Designing a minibinder for a ParB-like protein

The target is a ParB-like protein from Bradyrhizobium diazoefficiens, possibly a single domain of it. The site lies mostly across its strands, with some neighbouring loops, and mixes aromatic side chains with positively charged ones.

Target sequence: MAQIGTFTRAEDGSYTGTIKTLLLNIKVRFLPTEPSDNEKAPDLRVMAGNVEIGAAWQRTSKENTVYHSVKLDDPSFPAPIYANLVAVDDGYALVWSR

Starting binder, 85 residues: GLVSEEEAIARITAAAREALEEEGLDPDDFEFEIDEFADSPNDPAYLAFLRYVGEDEYPENEEYQMWFNADGTMAANLFLPAYLQ

Modelled complex:
């Protein structure tokens, strides 16, 4: 498992931070979506500047901790990137594993 | 997708159990929850949550999260260790 991003949460529910991998070094924002009756719709959209690169769905862990399941997908990626946005001691981490 | 939701769930359950066995784990030690998520109207995805409920007090990973395509093939396998929950 690897941490590929570090984020800070604002009071409006957005997250701002960076994603760093071998090929990525980008500033990213997780932005709340409009309310929807569709339970399957994402709770956050993932933006790099004006480019939407993914979506996130809020989950509650067995220990009642809120986190997000994240899918990143862009034509420049060889395959979608799947990760979790989780609380850590100093903010939030985007964690990836295979 | 190309298959019914019930058929997709059955394929996902079988694939998740097989993936745990390939990791050397007993699938009966895990609770399964399978949710459908739509990031596109025509390409839904499934996310399986496999939470450890066995007798090991200190399992290596307490939760596996497996993303599946609409046809039931696995797209990703993620781990969420206890210290991050």
């Amino acid at each position: 498992m690897a941490q590929i991003g570090t984020f800070t949460r604002a009071e409006d529910g957005s997250y701002t931070g960076t994603i760093k991998t071998l090929l990525l070094n980008i500033k990213v924002r997780f932005l709340p979506t409009e309310p929807s009756d569709n339970e399957k719709a994402p709770d956050l959209r993932v933006m790099a500047g004006n480019v939407e690169i993914g979506a996130a769905w809020q989950r509650t862990s067995k220990e009642n901790t809120v986190y997000h399941s994240v899918k990143l997908d862009d034509p420049s990626f060889p395959a979608p990137i799947y990760a979790n946005l989780v609380a850590v001691d100093d903010g939030y981490a985007l964690v990836w594993s295979r | 997708g190309l298959v019914s939701e019930e058929e997709a769930i059955a394929r996902i359950t079988a694939a998740a159990r097989e993936a745990l066995e390939e990791e050397g784990l007993d699938p009966d030690d895990f609770e399964f929850e399978i949710d459908e998520f739509a990031d596109s109207p025509n390409d839904p995805a499934y996310l399986a949550f496999l939470r450890y409920v066995g007798e090991d007090e200190y399992p290596e990973n307490e939760e596996y999260q497996m993303w599946f395509n609409a046809d039931g093939t696995m797209a990703a396998n993620l781990f969420l260790p206890a210290y991050l929950q």

All structures and binding effects here are model predictions, not experimental findings. Each trial mutates the parent, the best binder so far, and is compared with it. Mutations come in groups, so none can take sole credit or blame.

Trial 1. What happens to binding if we go with Asp39→Tyr and Ala75→Ser?

Result: Predicted binding gets weaker. In the parent, loop residue Asp39 forms a salt bridge with target Lys71, and Ala75, in the fourth strand, packs against target Tyr82. Tyrosine removes the charge, and serine puts a hydroxyl at a nonpolar contact. The variant has no reliable pose, so these explanations are inferences, as they are whenever a pose is uncertain.

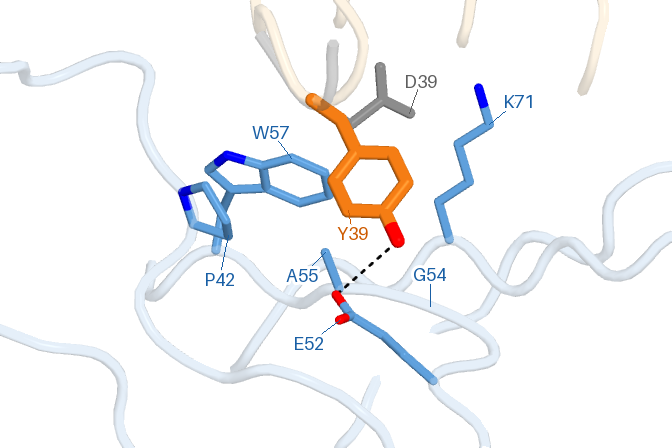
Asp39→Tyr with target Trp57 and Lys71; the old side chain is gray, the new one orange and target residues blue. The close-ups each come from a single predicted structure, whose polar contacts are dashed; the text counts only contacts that most of the models share.

Trial 2. Do Glu36→Asn and Phe49→Glu help or harm binding?

Result: They harm it in the prediction, leaving the pose uncertain. Glu36, in the first strand, pairs with target Lys40, and Phe49, in the second, lies against target Arg59. Glutamate could attract that arginine, but probably cannot replace a ring's broad packing surface.

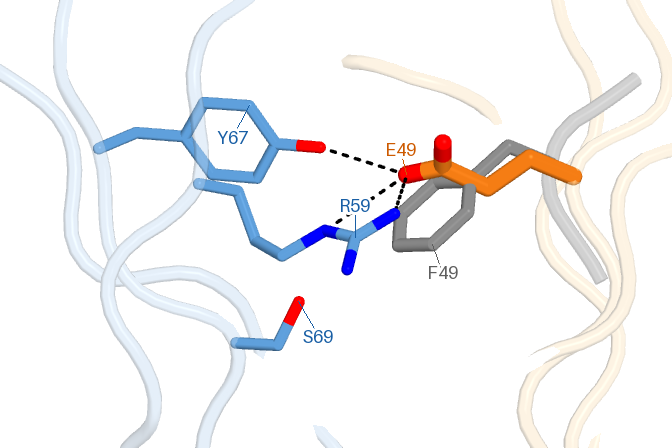
Phe49→Glu with target Arg59, Tyr67 and Ser69.

Trial 3. What do Leu47→Trp, Glu63→Lys and Ala75→Met do to affinity?

Result: They lower predicted affinity, and no dependable pose emerges. Leu47, in the second strand, only grazes target Ser69, while Glu63, in the third, hydrogen-bonds to target Tyr67. Lysine cannot accept that bond, and the larger side chains at 47 and 75 may crowd the interface.

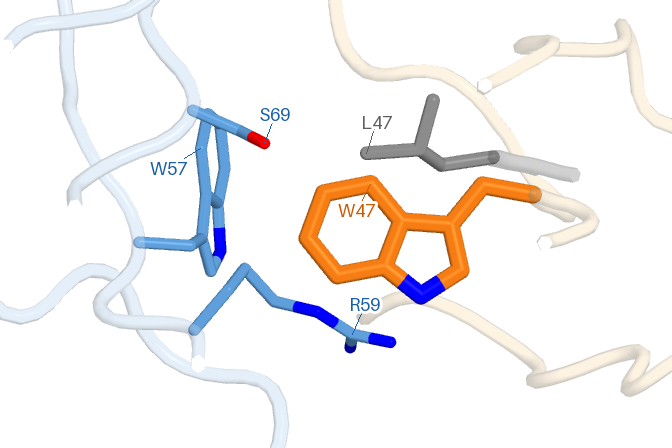
Leu47→Trp with target Trp57, Arg59 and Ser69.

Trial 4. Is Phe37→Glu with Pro81→Leu a gain-of-affinity change?

Result: No, it reduces computed affinity, and the binder cannot be placed reliably. These loop residues rest on target Trp57 and Met1, respectively. Glutamate is likely a poor substitute for a hydrophobic ring against tryptophan, and losing proline may loosen its loop.

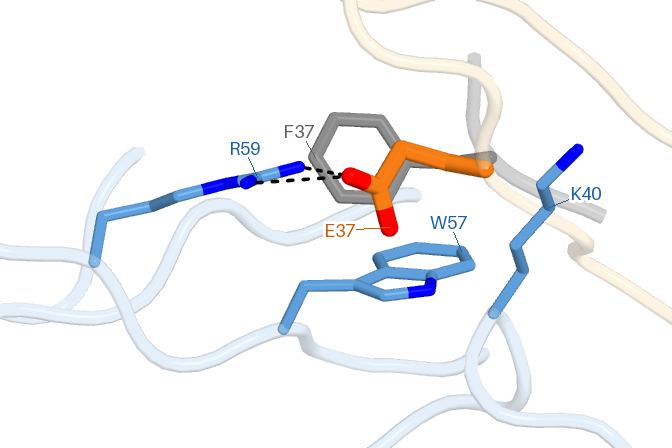
Phe37→Glu with target Lys40, Trp57 and Arg59.

Trial 5. What happens to binding with Phe49→Trp and Pro81→Ser?

Result: Modelled binding weakens, with no settled pose. Tryptophan stays aromatic but may be too large beside target Arg59. Serine offers target Met1 less nonpolar surface than proline does.

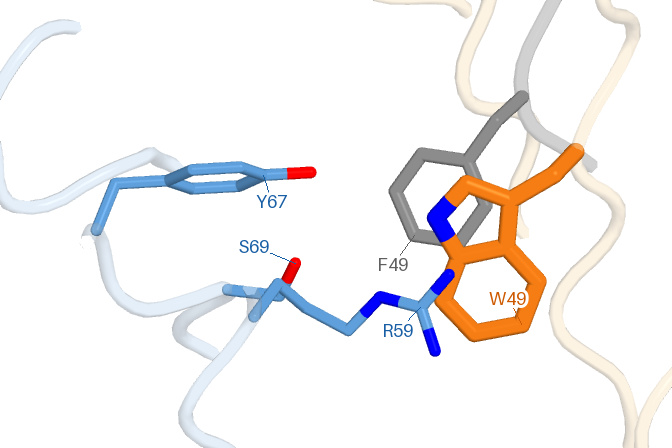
Phe49→Trp with target Arg59, Tyr67 and Ser69.

Trial 6. Do Glu33→Ser, Asp35→Lys and Asp39→Gln help or harm?

Result: Neither, really; predicted binding is about the same, and the parent stays. First-strand positions 33 and 35 lose their salt bridges to target Arg59, and Gln39 trades target Lys71 for packing on target Trp57. Binder Arg51 gains a hydrogen bond to the backbone of target Thr60, while binder Leu84 leaves target Val86. These salt bridges appear replaceable, so the lost charge alone probably does not explain trial 1.

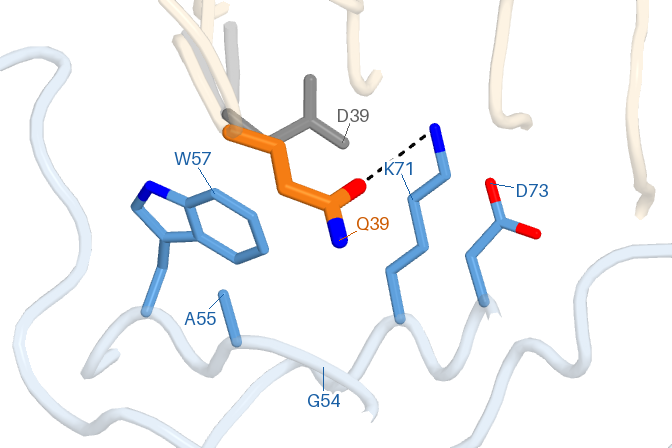
Asp39→Gln with target Trp57, Lys71 and Asp73.

Trial 7. What do Glu33→Arg and Glu36→Tyr do to affinity?

Result: Predicted affinity falls, and the pose is unresolved. Both salt-bridging acids go, and Arg33 may repel target Arg59. Lysine at 35 was tolerated, however, so any such repulsion would depend on position.

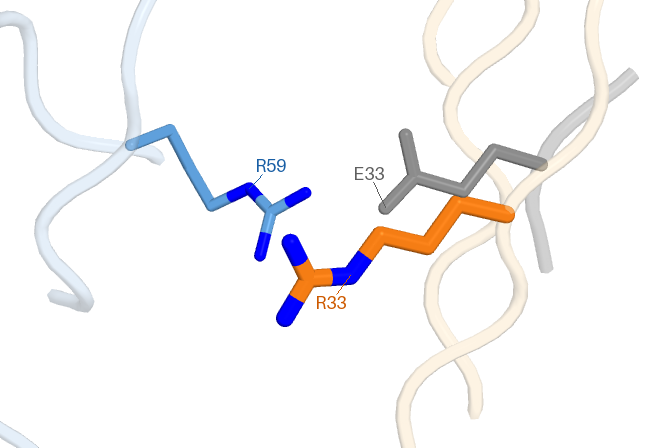
Glu33→Arg with target Arg59.

Trial 8. Do Glu36→Gln, Phe37→Glu and Phe79→Pro bring a gain in affinity?

Result: No, computed affinity drops, without a trustworthy pose. Target Lys40 loses its acidic partner, and target Trp57 again loses a ring. Phe79 packs on target Ser97 and bonds to it through the backbone; proline, lacking an amide hydrogen, may disrupt this fourth strand.

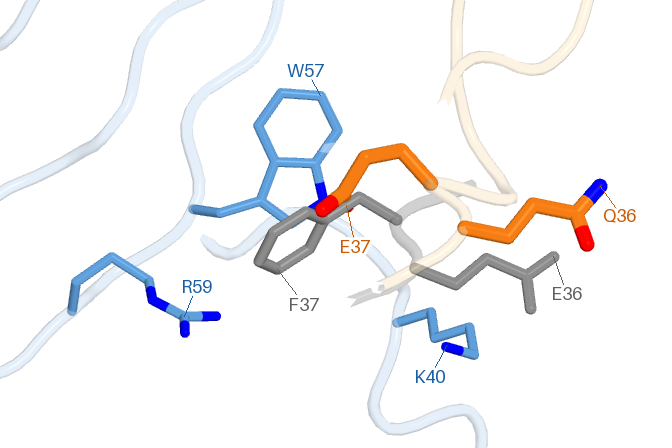
Phe37→Glu and Glu36→Gln with target Lys40, Trp57 and Arg59.

Trial 9. What happens to binding if we choose Glu36→Trp and Asp39→Lys?

Result: It is predicted to weaken, and the placement is unreliable. The acids paired with target Lys40 and Lys71 both disappear, and the new lysine could repel the latter.

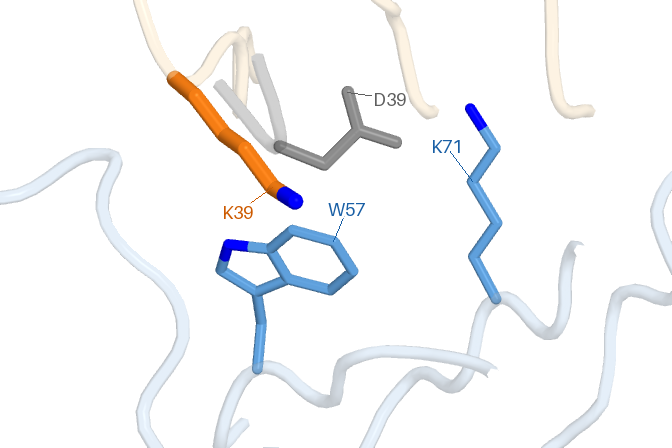
Asp39→Lys, laid onto the parent's pose, with target Trp57 and Lys71.

Trial 10. Do Asp39→Val and Phe79→Leu help or harm?

Result: They harm modelled binding, and no clear pose forms. Valine offers target Lys71 no polar group and may strain the loop. Leucine could keep the backbone bond to target Ser97, so the contacts leave the cause unclear.

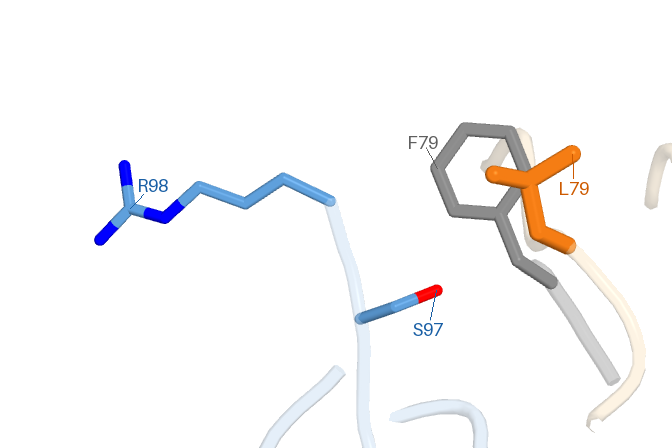
Phe79→Leu with target Ser97 and Arg98.

Trial 11. What do Leu78→Tyr, Tyr83→Phe and Gln85→Phe do to affinity?

Result: They lower it in the model, with the pose in doubt. Fourth-strand Leu78 nestles against target Tyr82, Ala83 and Ser97, where a rigid ring may fit poorly. In the binder's tail, Tyr83 only brushes target Met1, and Gln85 bonds to target Thr65 through its backbone, so their roles are harder to judge.

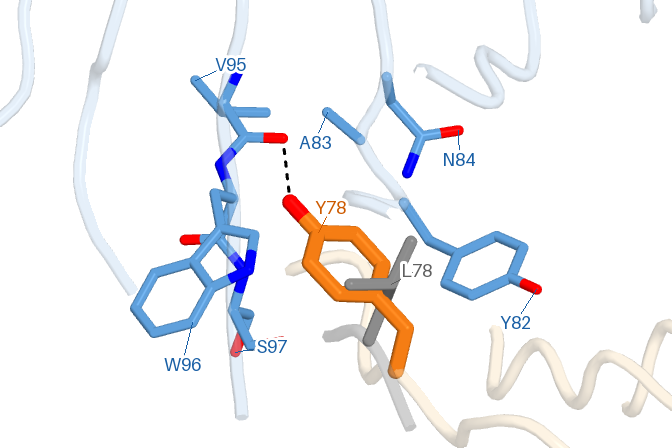
Leu78→Tyr with target Tyr82, Ala83 and Ser97.

Trial 12. Is Glu63→Arg with Leu80→Tyr a gain-of-affinity change?

Result: No, predicted affinity declines, and the binder finds no firm position. Both original residues contact target Tyr67. Arginine removes a hydrogen-bond acceptor, as lysine did earlier, and tyrosine may overfill leucine's space on the fourth strand.

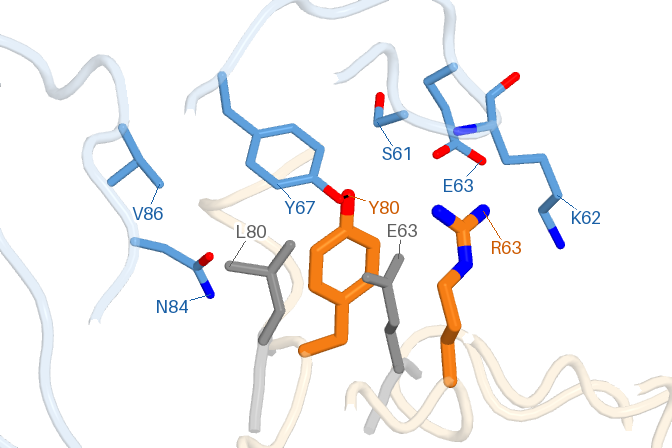
Leu80→Tyr and Glu63→Arg with target Tyr67, Asn84 and Val86.

Trial 13. What happens to binding with Ala75→Val and Leu78→Asp?

Result: Computed binding gets weaker, and the pose is uncertain. Both positions face target Tyr82. Valine adds branching, while aspartate puts a charge where leucine packed, probably at the cost of shedding water.

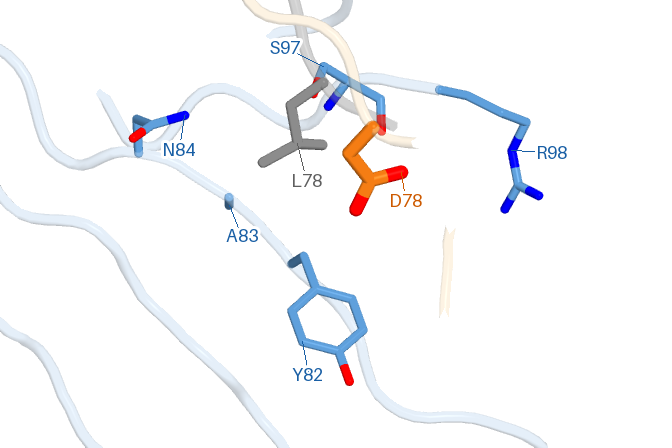
Leu78→Asp with target Tyr82, Ala83 and Ser97.

Trial 14. Do Glu33→Thr and Ala38→Asn help or harm?

Result: Neither; predicted binding barely moves, so the parent stays. Thr33 gives up the salt bridge to target Arg59, while the binder's new Asn38 keeps the loop's backbone-to-backbone bond with target Lys40. Some packing on target Ala83 and Ser97 goes, but so does the close approach of binder Arg51 to the like-charged target Arg59, perhaps balancing the losses.

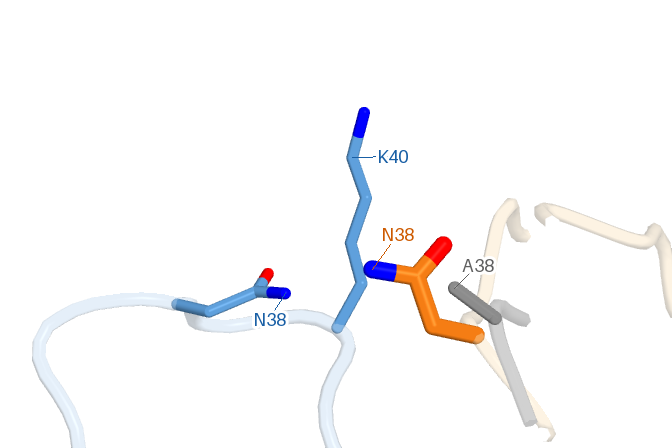
Binder Ala38→Asn with target Asn38 and Lys40.

Trial 15. What do Glu36→Pro, Ala38→Glu and Phe49→Tyr do to affinity?

Result: They raise predicted affinity, and this variant becomes the parent. Tyr49 still packs on target Arg59 and adds a hydrogen bond to target Ser69, plausibly a good use of one extra hydroxyl. Pro36 touches target Lys40 without a salt bridge, so earlier losses involving this position need not reflect charge; proline may help by stiffening the backbone. Glu38 loses the backbone bond and makes no lasting contact.

Binder Arg51 and Tyr52 now engage target Thr60 and Lys62 between them. Binder Asp35 lets go of target Arg59, and binder Phe79 of target Ser97.

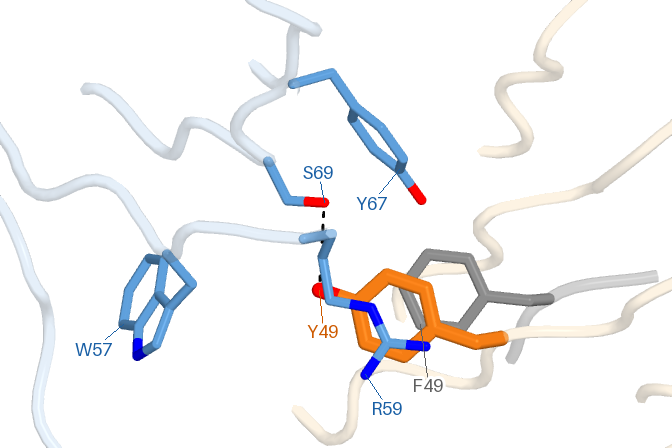
Phe49→Tyr with target Trp57, Arg59, Tyr67 and Ser69.

Trial 16. Do Pro36→Lys, Tyr52→Asp and Leu78→Glu bring a gain in affinity?

Result: No, predicted affinity falls sharply, with no reliable pose. Lys36 puts a positive charge by target Lys40, and Glu78 puts an acid into the packing around target Tyr82; either could be costly. Second-strand Tyr52 bonds to target Lys62 through its backbone, so aspartate's effect there is unclear.

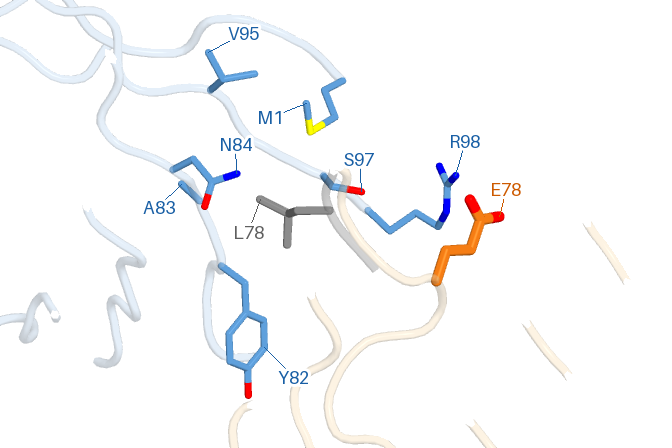
Leu78→Glu, laid onto the parent's pose, with target Tyr82, Ala83, Asn84 and Ser97.

Trial 17. What happens to binding if we go with Trp67→Glu and Gln85→His?

Result: Modelled binding gets much weaker, and the pose is unresolved. Trp67, in the third strand, spreads across target Trp57, Ser69, Val70, Lys71 and Tyr82, a surface glutamate cannot cover. Gln85 has no lasting contact in this parent, making the lost tryptophan the likelier cause.

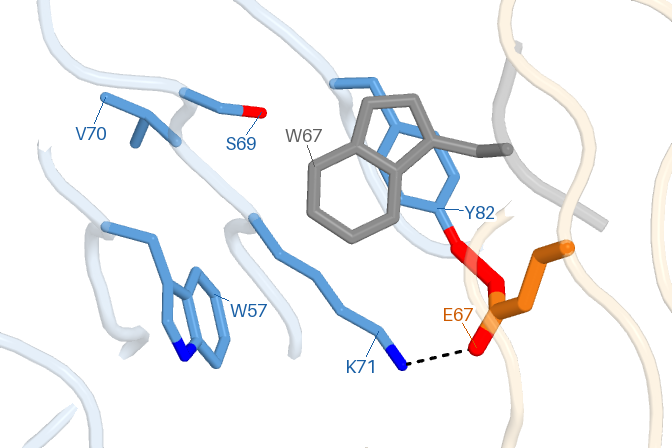
Trp67→Glu with target Trp57, Ser69, Val70, Lys71 and Tyr82.

Trial 18. Do Phe37→Ile and Leu78→Met help or harm?

Result: They help predicted binding and are carried forward. Ile37 still packs on target Trp57, suggesting that hydrophobic surface suffices without a ring. Flexible Met78 keeps target Tyr82 and Ala83 but leaves Asn84 and Ser97.

Binder Glu38 regains the backbone bond to target Lys40 and packs against it, and binder Asp39 packs on target Lys71. Binder Gln65 and Ala75 lose touch with target Tyr67 and Tyr82, respectively. A better-seated loop may outweigh these losses.

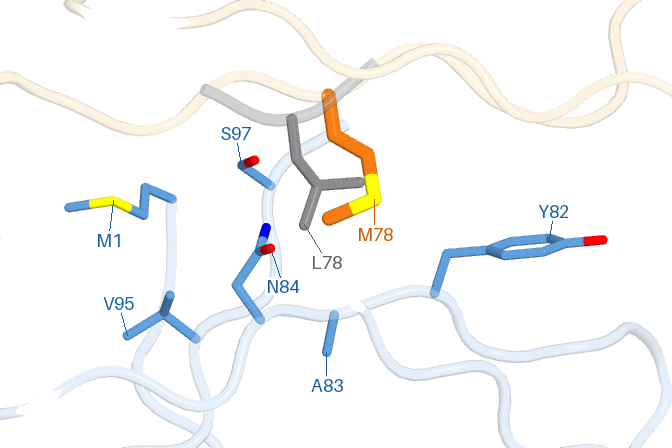
Leu78→Met with target Tyr82, Ala83, Asn84 and Ser97.

Trial 19. What do Pro41→Leu and Leu47→Ile do to affinity?

Result: They raise computed affinity, giving a new parent. Loop residue Leu41 brushes target Asp73, where proline had no steady contact, and Ile47 grazes target Ser69 as leucine did. Such light contacts explain little. Binder Pro44 now packs on target Lys71 and Tyr82, while binder Asp39 loses its packing on that lysine, so the benefit may come from a reshaped loop.

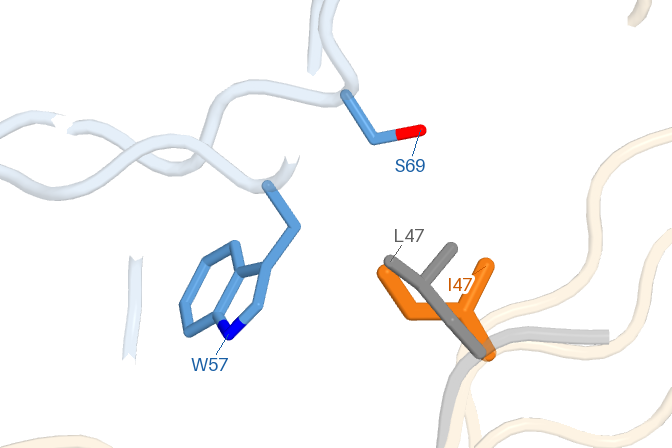
Leu47→Ile with target Trp57 and Ser69.

This variant is the best overall, combining the mutations of trials 15, 18 and 19. It is predicted to bind far better than the starting binder, with a confidently modelled interface.

Final binder: GLVSEEEAIARITAAAREALEEEGLDPDDFEFEIDPIEDSLNDPAYIAYLRYVGEDEYPENEEYQMWFNADGTMAANMFLPAYLQ

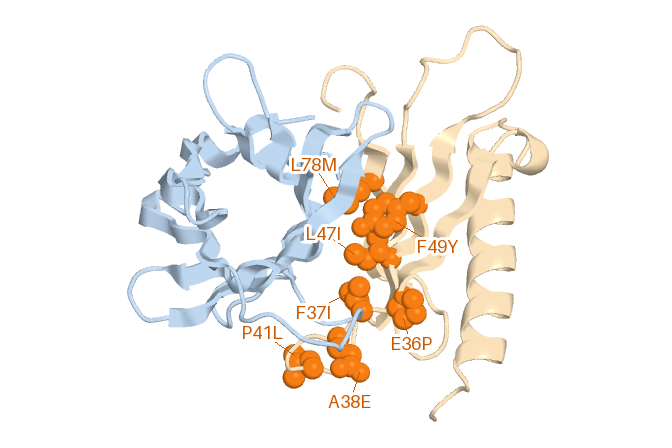
The final complex, with the target pale blue, the binder pale orange and side chains that differ from the start as orange spheres.

The predictions favor a binder that covers the target's aromatic residues with well-sized hydrophobic side chains. Binder Trp67 spans target Trp57 and Tyr82, supported by isoleucine at 37, methionine at 78 and Pro44. Binder Tyr49 combines packing on target Arg59 with a bond to target Ser69, and binder Pro36 and Glu38 hold target Lys40. Binder Glu63 and Leu80 meet target Tyr67, while binder Phe79, Pro81 and Leu84 gather around target Met1.

Acids suit the target's positive charges: binder Glu33, Asp35 and Glu63 finally pair with target Arg59, binder Asp39 with target Lys71, and the helical binder Glu5 with target Lys40. Those at 33, 35 and 39 nevertheless appear replaceable. Bearing in mind that no mutation is tested alone, the predictions discourage acids at binder positions 37, 49, 67 and 78, positive charges at 33, 36, 39 and 63, larger rings at 47, 49, 78 and 80, and replacing Ala75, Phe79 or Pro81.